# A helical minibinder at the surface of GrpB

The target, glutamate-rich protein GrpB from Rhizobium: MRIEIEQPRQSWVEDFAILKSAIMGAAPAGAYLHHIGSTAVPGLPAKNIVDIQLTVNDLADVDADAFEEAGFERRPIVIDHYPPELDLAEDDLRKAFYRSKGRPANLHIREKGRFNQRYSLLCRDFLRAHPIAASAYALIKQRLAQRFPDDVDSTTTSRIRCSTSSWTAPMSGQS

The starting 64-residue binder: MKTKETKELLKKKLEIRMRIIFHPAYGFIADELEENGGDDEEDLEKMKKIIKKEYKEVKKEFMQ

Backbone model:
């Protein structure tokens, strides 16, 4: 199945607003919600799937049956992926992931204060503040989508989902 | 008009901003692979190299 990057849609903001009440009805006490990802950045091309973050105090408080009744399907992704050079503890990567059965949406449930929870908001705010970088990010995604799955097909293990190692960004050694 | 030092500063600022977008691009592809099979995305070194290549090409386009 190919990844399709589409031009911005007004419906993305509306879909977030509609889905918010269903999500909050299933959410544990003290949880709060953000529109994240490329669909939360005005003018940014993206997949036609709204990314939503629910911040909870503890992932163990998530009632999976409540989210199923609210129209969300639990997905097998349970950890965020970052380049291996980041030295991140497993607790900073854990999440619950659901996909909406109706309006296209990904629901990421992350613990308050963990790296992955803070990082999603920092990335969104960065892209909102830096239109040139946002455009470059959209173009990178479009080119990567054209290569998927042909150029990223591999036989290597998935152990990176369970552990990471510290490493600087790819621009180290600027020569 | 002297602009060589100003051009160097602007390039440095843009390069830092371009570095920041590498990590979400990595997560974008890793999530898509896991959703579509999971077991075929075991070589993060290969995936990182592909993302670096596209990042470098796009960076050149935006930095001229």
């Amino acid at each position: 199945m190919r990844i399709e990057i589409e031009q911005p849609r007004q419906s993305w903001v509306e879909d977030f607003a509609i889905l918010k009440s269903a999500i909050m009805g299933a959410a544990p006490a003290g949880a709060y919600l953000h529109h994240i990802g490329s669909t939360a950045v005005p003018g940014l091309p993206a997949k036609n799937i709204v990314d939503i973050q629910l911040t909870v105090n503890d992932l163990a408080d998530v009632d999976a049956d409540a989210f199923e009744e609210a129209g969300f399907e639990r997905r097998p992704i349970v950890i965020d992926h970052y380049p291996p050079e980041l030295d991140l503890a497993e607790d900073d990567l854990r999440k619950a992931f659901y996909r909406s059965k109706g309006r296209p949406a990904n629901l990421h449930i992350r613990e308050k204060g963990r790296f992955n929870q803070r990082y999603s908001l920092l990335c969104r705010d960065f892209l909102r503040a830096h239109p040139i970088a946002a455009s470059a990010y959209a173009l990178i995604k479009q080119r990567l989508a054209q290569r998927f799955p042909d150029d990223v097909d591999s036989t290597t293990t998935s152990r990176i989902r369970c552990s990471t190692s510290s490493w600087t960004a790819p621009m180290s050694g600027q020569s | 008009m002297k602009t060589k030092e100003t051009k160097e500063l602007l390039k440095k600022k843009l390069e830092i901003r371009m570095r920041i977008i590498f990590h979400p691009a990595y997560g974008f592809i890793a999530d898509e692979l896991e959703e579509n099979g999971g077991d075929d995305e075991e070589d993060l070194e290969k995936m990182k190299k592909i993302i670096k290549k596209e990042y470098k090409e796009v960076k050149k386009e935006f930095m001229q």

The site combined a helical surface of the target, from Tyr119 to Asp151, with a loop bearing His81, Tyr82 and Pro83 and a patch formed by Ile3, Ile5 and Lys47. The binder's first helix reached all these regions, while its second lay mainly along the target's helical surface.

All structures and effects on binding were computed, not measured. Each step altered the binder and was compared with the best design so far.

## The middle of the first helix

With Gly27→Ile, the modelled interface improved. Glycine had only grazed the target's His81, whereas isoleucine rested against its Tyr82 and Tyr119. Placing a hydrophobic side chain beside these rings probably buried more nonpolar surface, outweighing some contacts lost by nearby binder residues. Ile27 was carried forward.

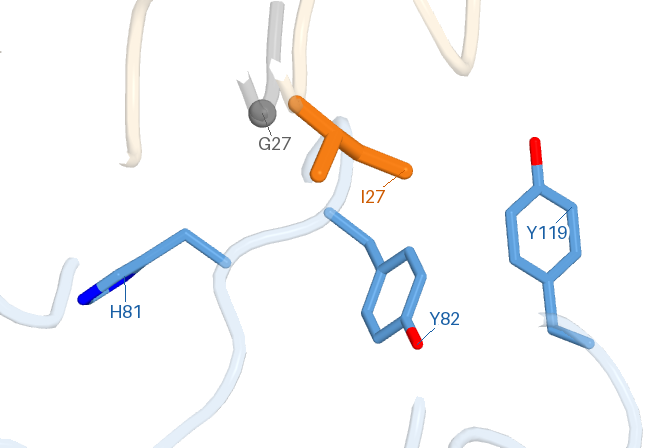
Gly27→Ile beside the target's His81, Tyr82 and Tyr119, with the old side chain gray, the new one orange and target residues blue. In every panel, a dashed line is a polar contact in that particular model; the text counts only contacts that most of the models share.

Phe28→Met was predicted to impair binding severely. The phenyl ring had lain among the target's Ile3, Ile5, Lys47, Lys141 and Leu144, and the variant could not be placed reliably. Methionine is also hydrophobic, so the loss suggested a need for the ring's broad, rigid shape.

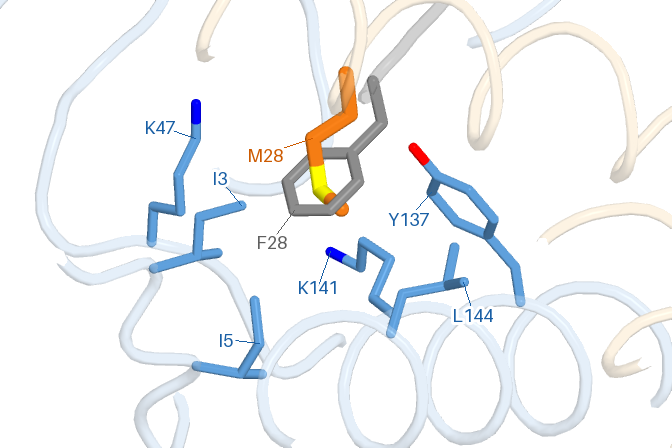
Phe28→Met among the target's Ile3, Ile5, Lys47, Lys141 and Leu144.

Predicted affinity was far lower with Phe28→Gln/Glu41→Asp, and the binding geometry became uncertain. Binder Glu41 had no consistent partner on the target. Putting a polar amide in the ring's largely nonpolar surroundings was the likelier cause, although the replacements were not separated.

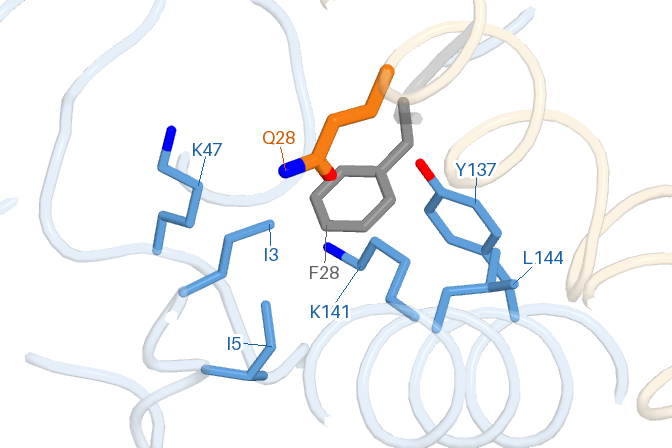
Phe28→Gln, laid onto the earlier pose, near the target's Ile3, Ile5 and Lys47.

After Tyr26→Phe/Phe28→Leu, the modelled interface deteriorated sharply, leaving no dependable structure. Binder Tyr26, which had leaned on the target's Tyr82 and Pro83, lost only its hydroxyl, while position 28 again lost its ring. Either change could have contributed.

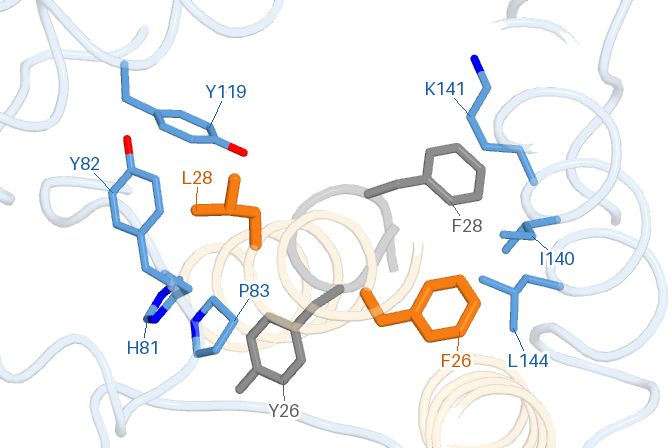
Tyr26→Phe/Phe28→Leu, laid onto the earlier pose, with the target's Tyr82, Pro83, Lys141 and Leu144.

## The margins and the loop face

Arg19→Phe was predicted to impair binding. The arginine had made no persistent contact with the target, and the variant's placement was uncertain, so the contacts did not explain the loss.

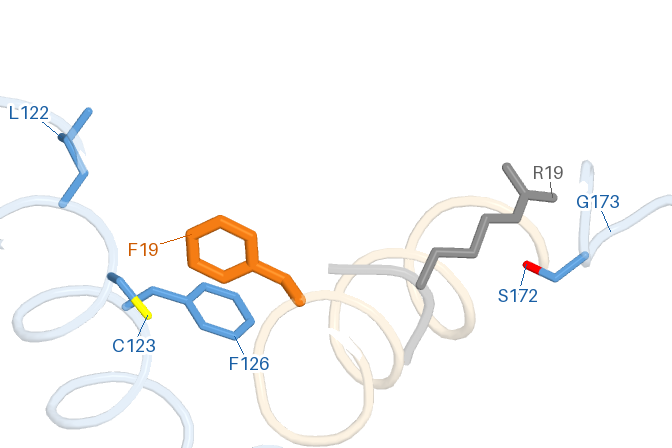
Arg19→Phe, laid onto the earlier pose, near the target's Leu122, Cys123 and Phe126.

With Phe62→Leu, predicted affinity was lower. At the end of the binder's second helix, phenylalanine had covered the target's Ile132, Ser135 and Ala136. Leucine no longer reached Ser135. The small side chains on this stretch of target helix probably left room that a wide ring filled better.

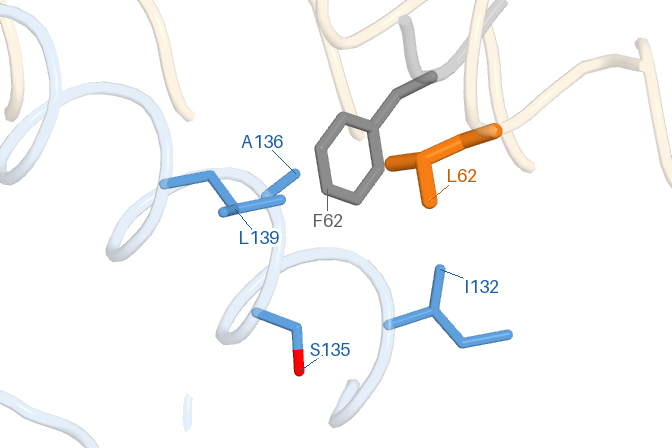
Phe62→Leu against the target's Ile132, Ser135, Ala136 and Leu139.

The modelled interface deteriorated with Ile27→Leu/Ile50→Met, and the binder shifted. Leu27 kept the target's Tyr82 but exchanged Tyr119 for His81, while Met50, on the second helix, stayed by the target's Arg147 and added Leu144. Leucine's different branching may have cost a useful contact with Tyr119, but neither replacement was tested alone.

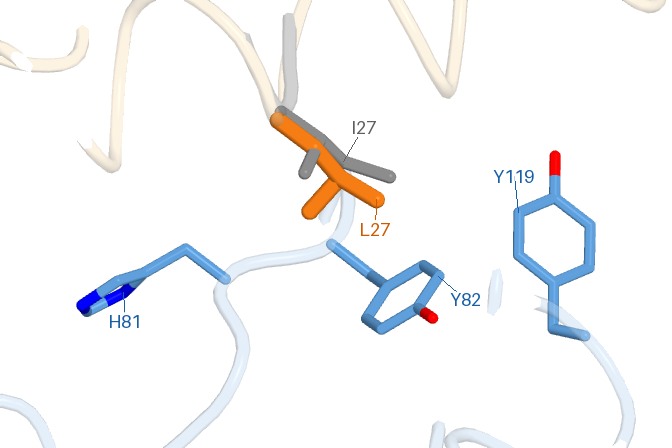
Ile27→Leu beside the target's His81, Tyr82 and Tyr119.

Arg17→Tyr left predicted affinity essentially unchanged. Tyrosine retained arginine's contacts with the target's Phe126 and His130 and extended to Ile132 and Ala133. The binder moved, however, and its Met18, Ile21 and Val58 lost contact with the target's Ala136, Ala133 and Arg143, respectively. Gains and losses apparently cancelled, and Arg17 was retained.

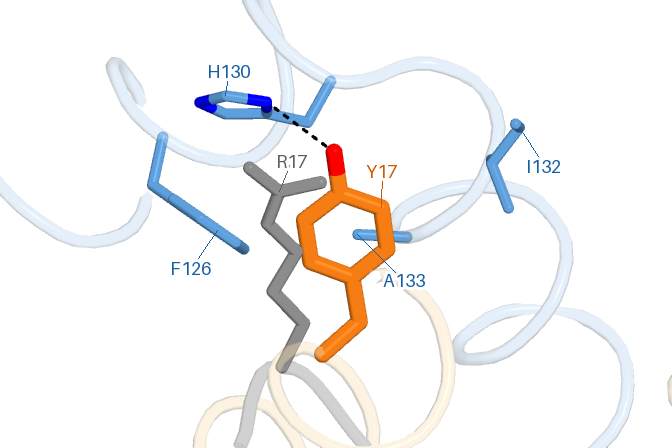
Arg17→Tyr with the target's Phe126, His130, Ile132 and Ala133.

Predicted affinity was much lower with His23→Asp, which yielded no trustworthy arrangement of the complex. Histidine had rested on Pro83 in the target's loop. Aspartate offers no ring to lay against proline, and its charge may have been repelled by the target's nearby Glu85.

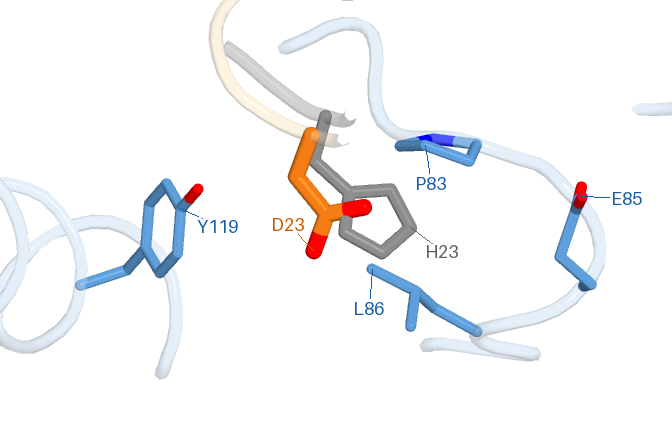
His23→Asp near the target's Pro83, Glu85, Leu86 and Tyr119.

Ile27→Tyr was predicted to impair binding greatly, and the binder's position became doubtful. The space by the target's Tyr82 and Tyr119, which had accommodated isoleucine, was probably too tight for a long, rigid ring.

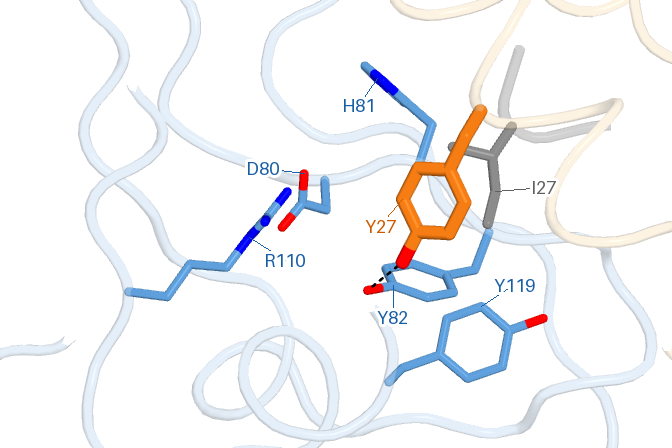
Ile27→Tyr near the target's His81, Tyr82 and Tyr119.

## The second helix and the loop face

With Val58→Ile, the modelled interface deteriorated markedly. Valine had nestled among the target's Ala136, Leu139, Ile140 and Arg143, but the variant had no well-defined placement. So large an effect from one added methylene suggested a close fit between helices, with little room to spare.

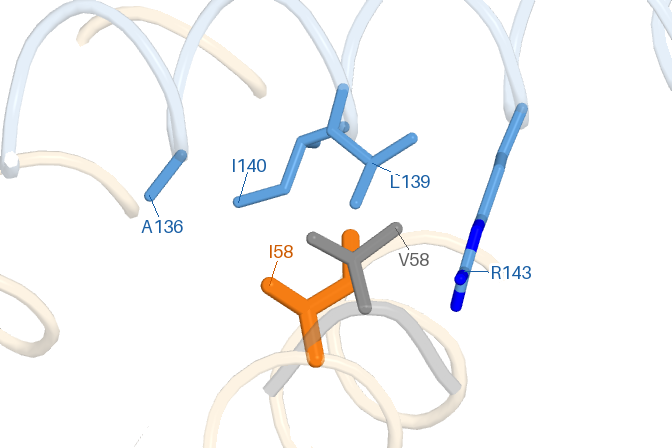
Val58→Ile among the target's Ala136, Leu139, Ile140 and Arg143.

Met47→Ile gave a lower predicted affinity. Neither side chain touched the target consistently, so direct contacts offered no explanation. An effect on the binder's own packing was possible.

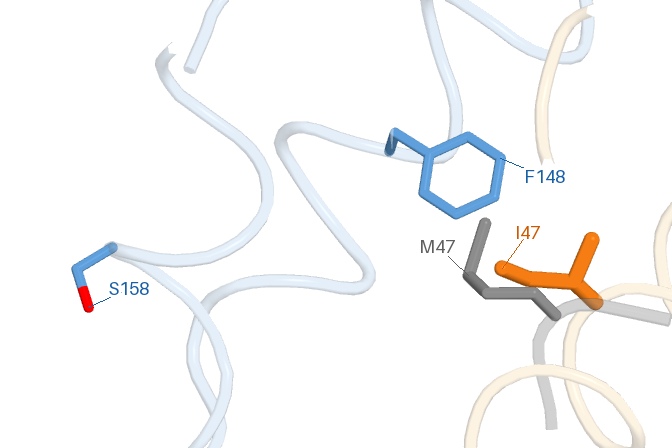
Met47→Ile near the target's Phe148 and Ser158.

Tyr26→Ile was predicted to impair binding heavily, with no reliable complex emerging. Tyrosine had presented a flat face to the target's Tyr82 and Pro83. Aromatic rings associate well with both kinds of residue, and a short, branched side chain presumably could not cover the loop in the same way.

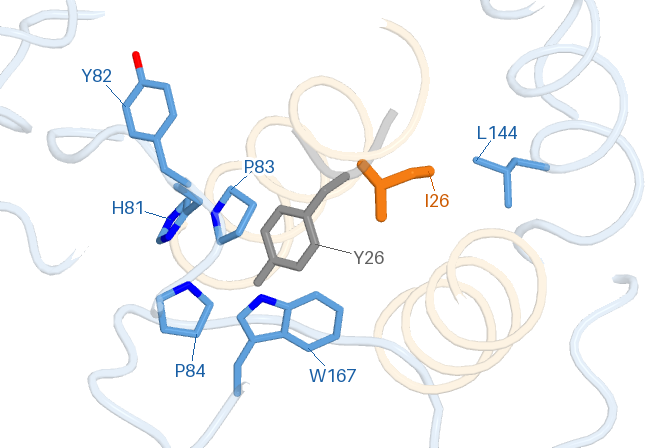
Tyr26→Ile, laid onto the earlier pose, by the target's His81, Tyr82, Pro83 and Pro84.

## The surface around the target's Cys123 and Tyr137

Predicted affinity was lower with Pro24→Ile/Lys48→Ile. Binder Pro24 had touched the target's Cys123 and Tyr137, with a backbone hydrogen bond to the latter. Ile24 kept both neighbours and added Leu127 but lacked that bond, while position 48 lost a glancing contact with the target's Pro84. Binder Ile21 also gained the target's Phe126 but left Ala136 and Ile140, and binder Phe28 left Ile5. The cost could not be assigned to either replacement.

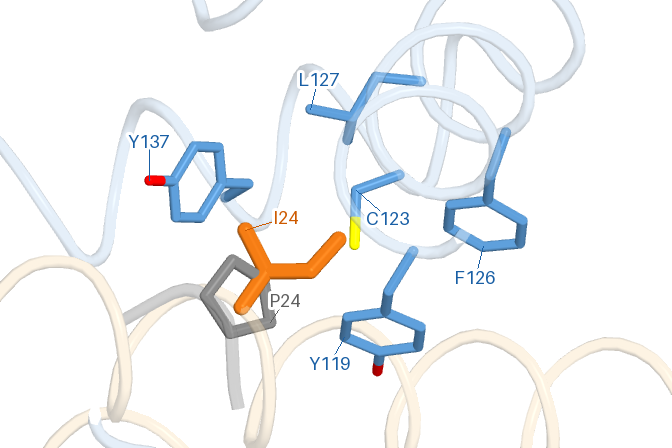
Pro24→Ile with the target's Cys123, Phe126, Leu127 and Tyr137.

Pro24→Thr was predicted to impair binding, and the resulting geometry was uncertain. Threonine's hydroxyl may have suited the mostly nonpolar surface at the target's Cys123 and Tyr137 poorly. Like isoleucine, it also branches close to the backbone, which could have been awkward here.

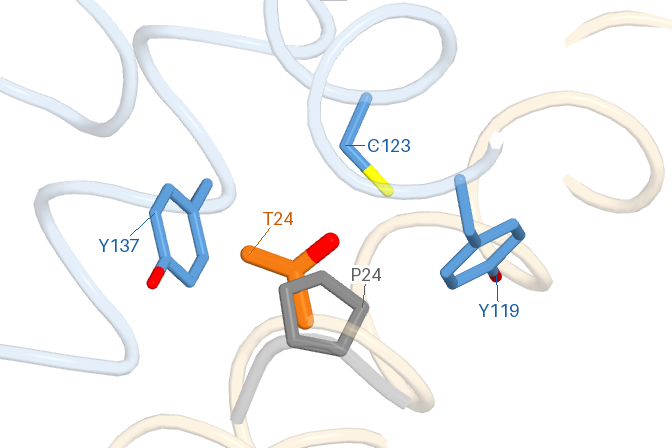
Pro24→Thr near the target's Tyr119, Cys123 and Tyr137.

The modelled interface deteriorated badly with Ile20→Phe/Ile21→Lys, and no convincing placement was found. Binder Ile20 had touched the target's Phe126, and Ile21 had sat against Ala133, Ala136, Tyr137 and Ile140. Burying a charge on that hydrophobic surface would be costly, though added bulk at position 20 could also have been responsible.

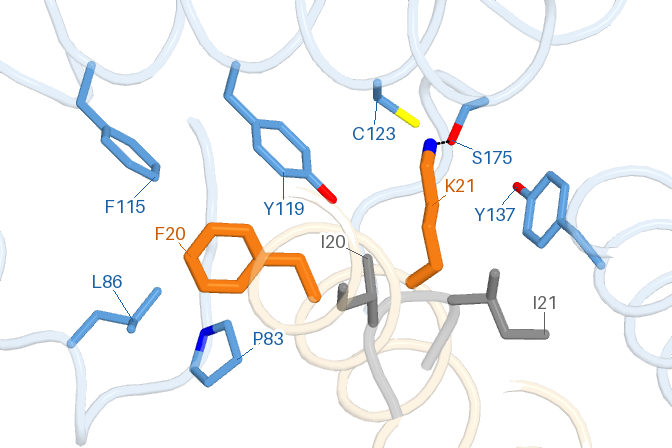
Ile20→Phe/Ile21→Lys, laid onto the earlier pose, with the target's Tyr119, Cys123 and Tyr137.

With Pro24→Met/Gly38→Ile, the modelled interface improved greatly. Met24 lacked proline's backbone hydrogen bond but spanned the target's Cys123, Phe126, Leu127 and Tyr137. In the binder's loop, Gly38 had brushed the target's Ser158 and Arg159, whereas Ile38 had no lasting partner.

The binder also shifted. Its His23 formed a hydrogen bond to the target's Glu85, and its Ile27 gained His81 and Pro83, while its Tyr26 left Tyr82 and Pro83 and its Ile21 left Ile140. Methionine's flexible, unbranched chain plausibly reached nonpolar surface that shorter residues could not, but a contribution from Ile38 could not be excluded. Both replacements were carried forward.

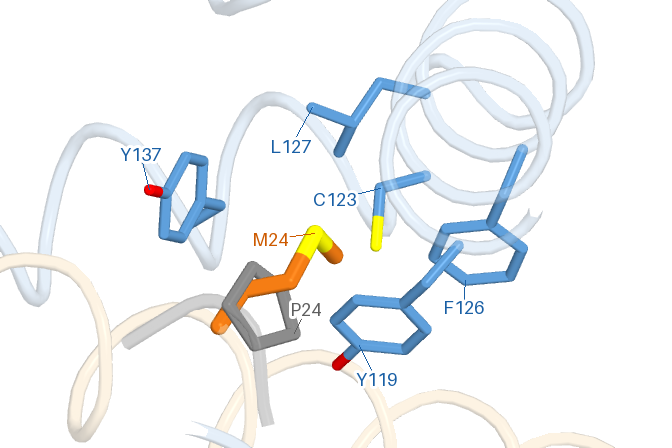
Pro24→Met against the target's Cys123, Phe126, Leu127 and Tyr137.

Predicted affinity was far lower with Met24→Asp/Glu32→Arg, and the complex lost its defined geometry. Aspartate put a charge where methionine had covered hydrophobic surface. Arginine replaced a glutamate that had touched the target's Ile3 and formed a salt bridge with its Lys47, potentially turning attraction into repulsion. Either change might have been enough.

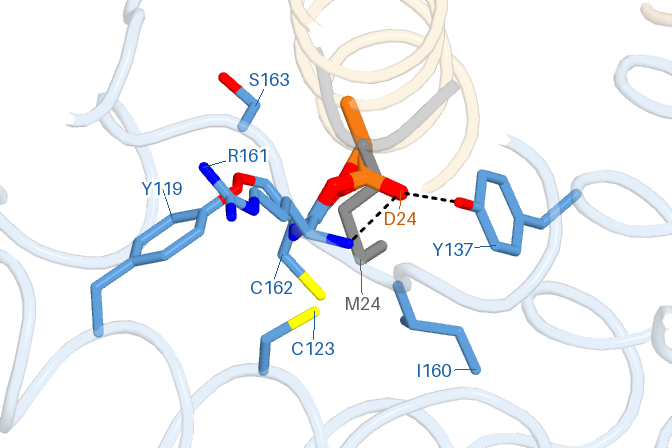
Met24→Asp near the target's Tyr119, Cys123 and Tyr137.

## What GrpB asked of a binder

The best design overall carried Pro24→Met/Gly27→Ile/Gly38→Ile: MKTKETKELLKKKLEIRMRIIFHMAYIFIADELEENGIDDEEDLEKMKKIIKKEYKEVKKEFMQ

Its interface was modelled with confidence, and its predicted affinity was much higher than that of the starting design.

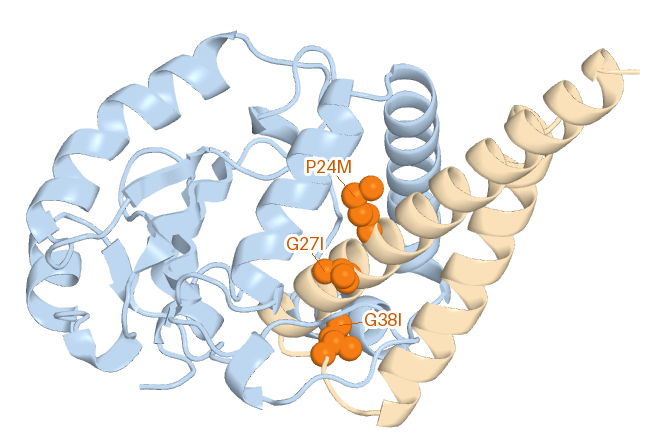
The final complex, with the target pale blue, the binder pale orange and the side chains that differ from the start as orange spheres.

The predictions favored hydrophobic side chains of particular shapes along the binder's first helix. Position 27 suited a compact isoleucine by the target's Tyr82 and Tyr119, and position 28 a phenyl ring by Ile3, Ile5 and the lysines. Methionine at 24 covered the target's Cys123, Phe126, Leu127 and Tyr137, though its benefit was seen only together with Ile38. Facing the target's loop, the rings of binder His23 and Tyr26 were preferred to the single replacements tried. On the second helix, the predictions favored a small valine at 58 and a broad phenylalanine at 62.

Salt bridges bordered this core, joining binder Arg19, Glu32, Glu35, Glu54 and Glu61 to the target's Glu85, Lys47, Arg99, Arg147 and Arg143, respectively, although their individual worth was not established.

The predictions argued against removing the rings at binder positions 23, 26, 28 and 62, enlarging Val58, and placing tyrosine at 27 or threonine at 24. Less certainly, because the evidence came from paired replacements, they disfavored charge at 21 or 24 and a positive side chain facing the target's Lys47.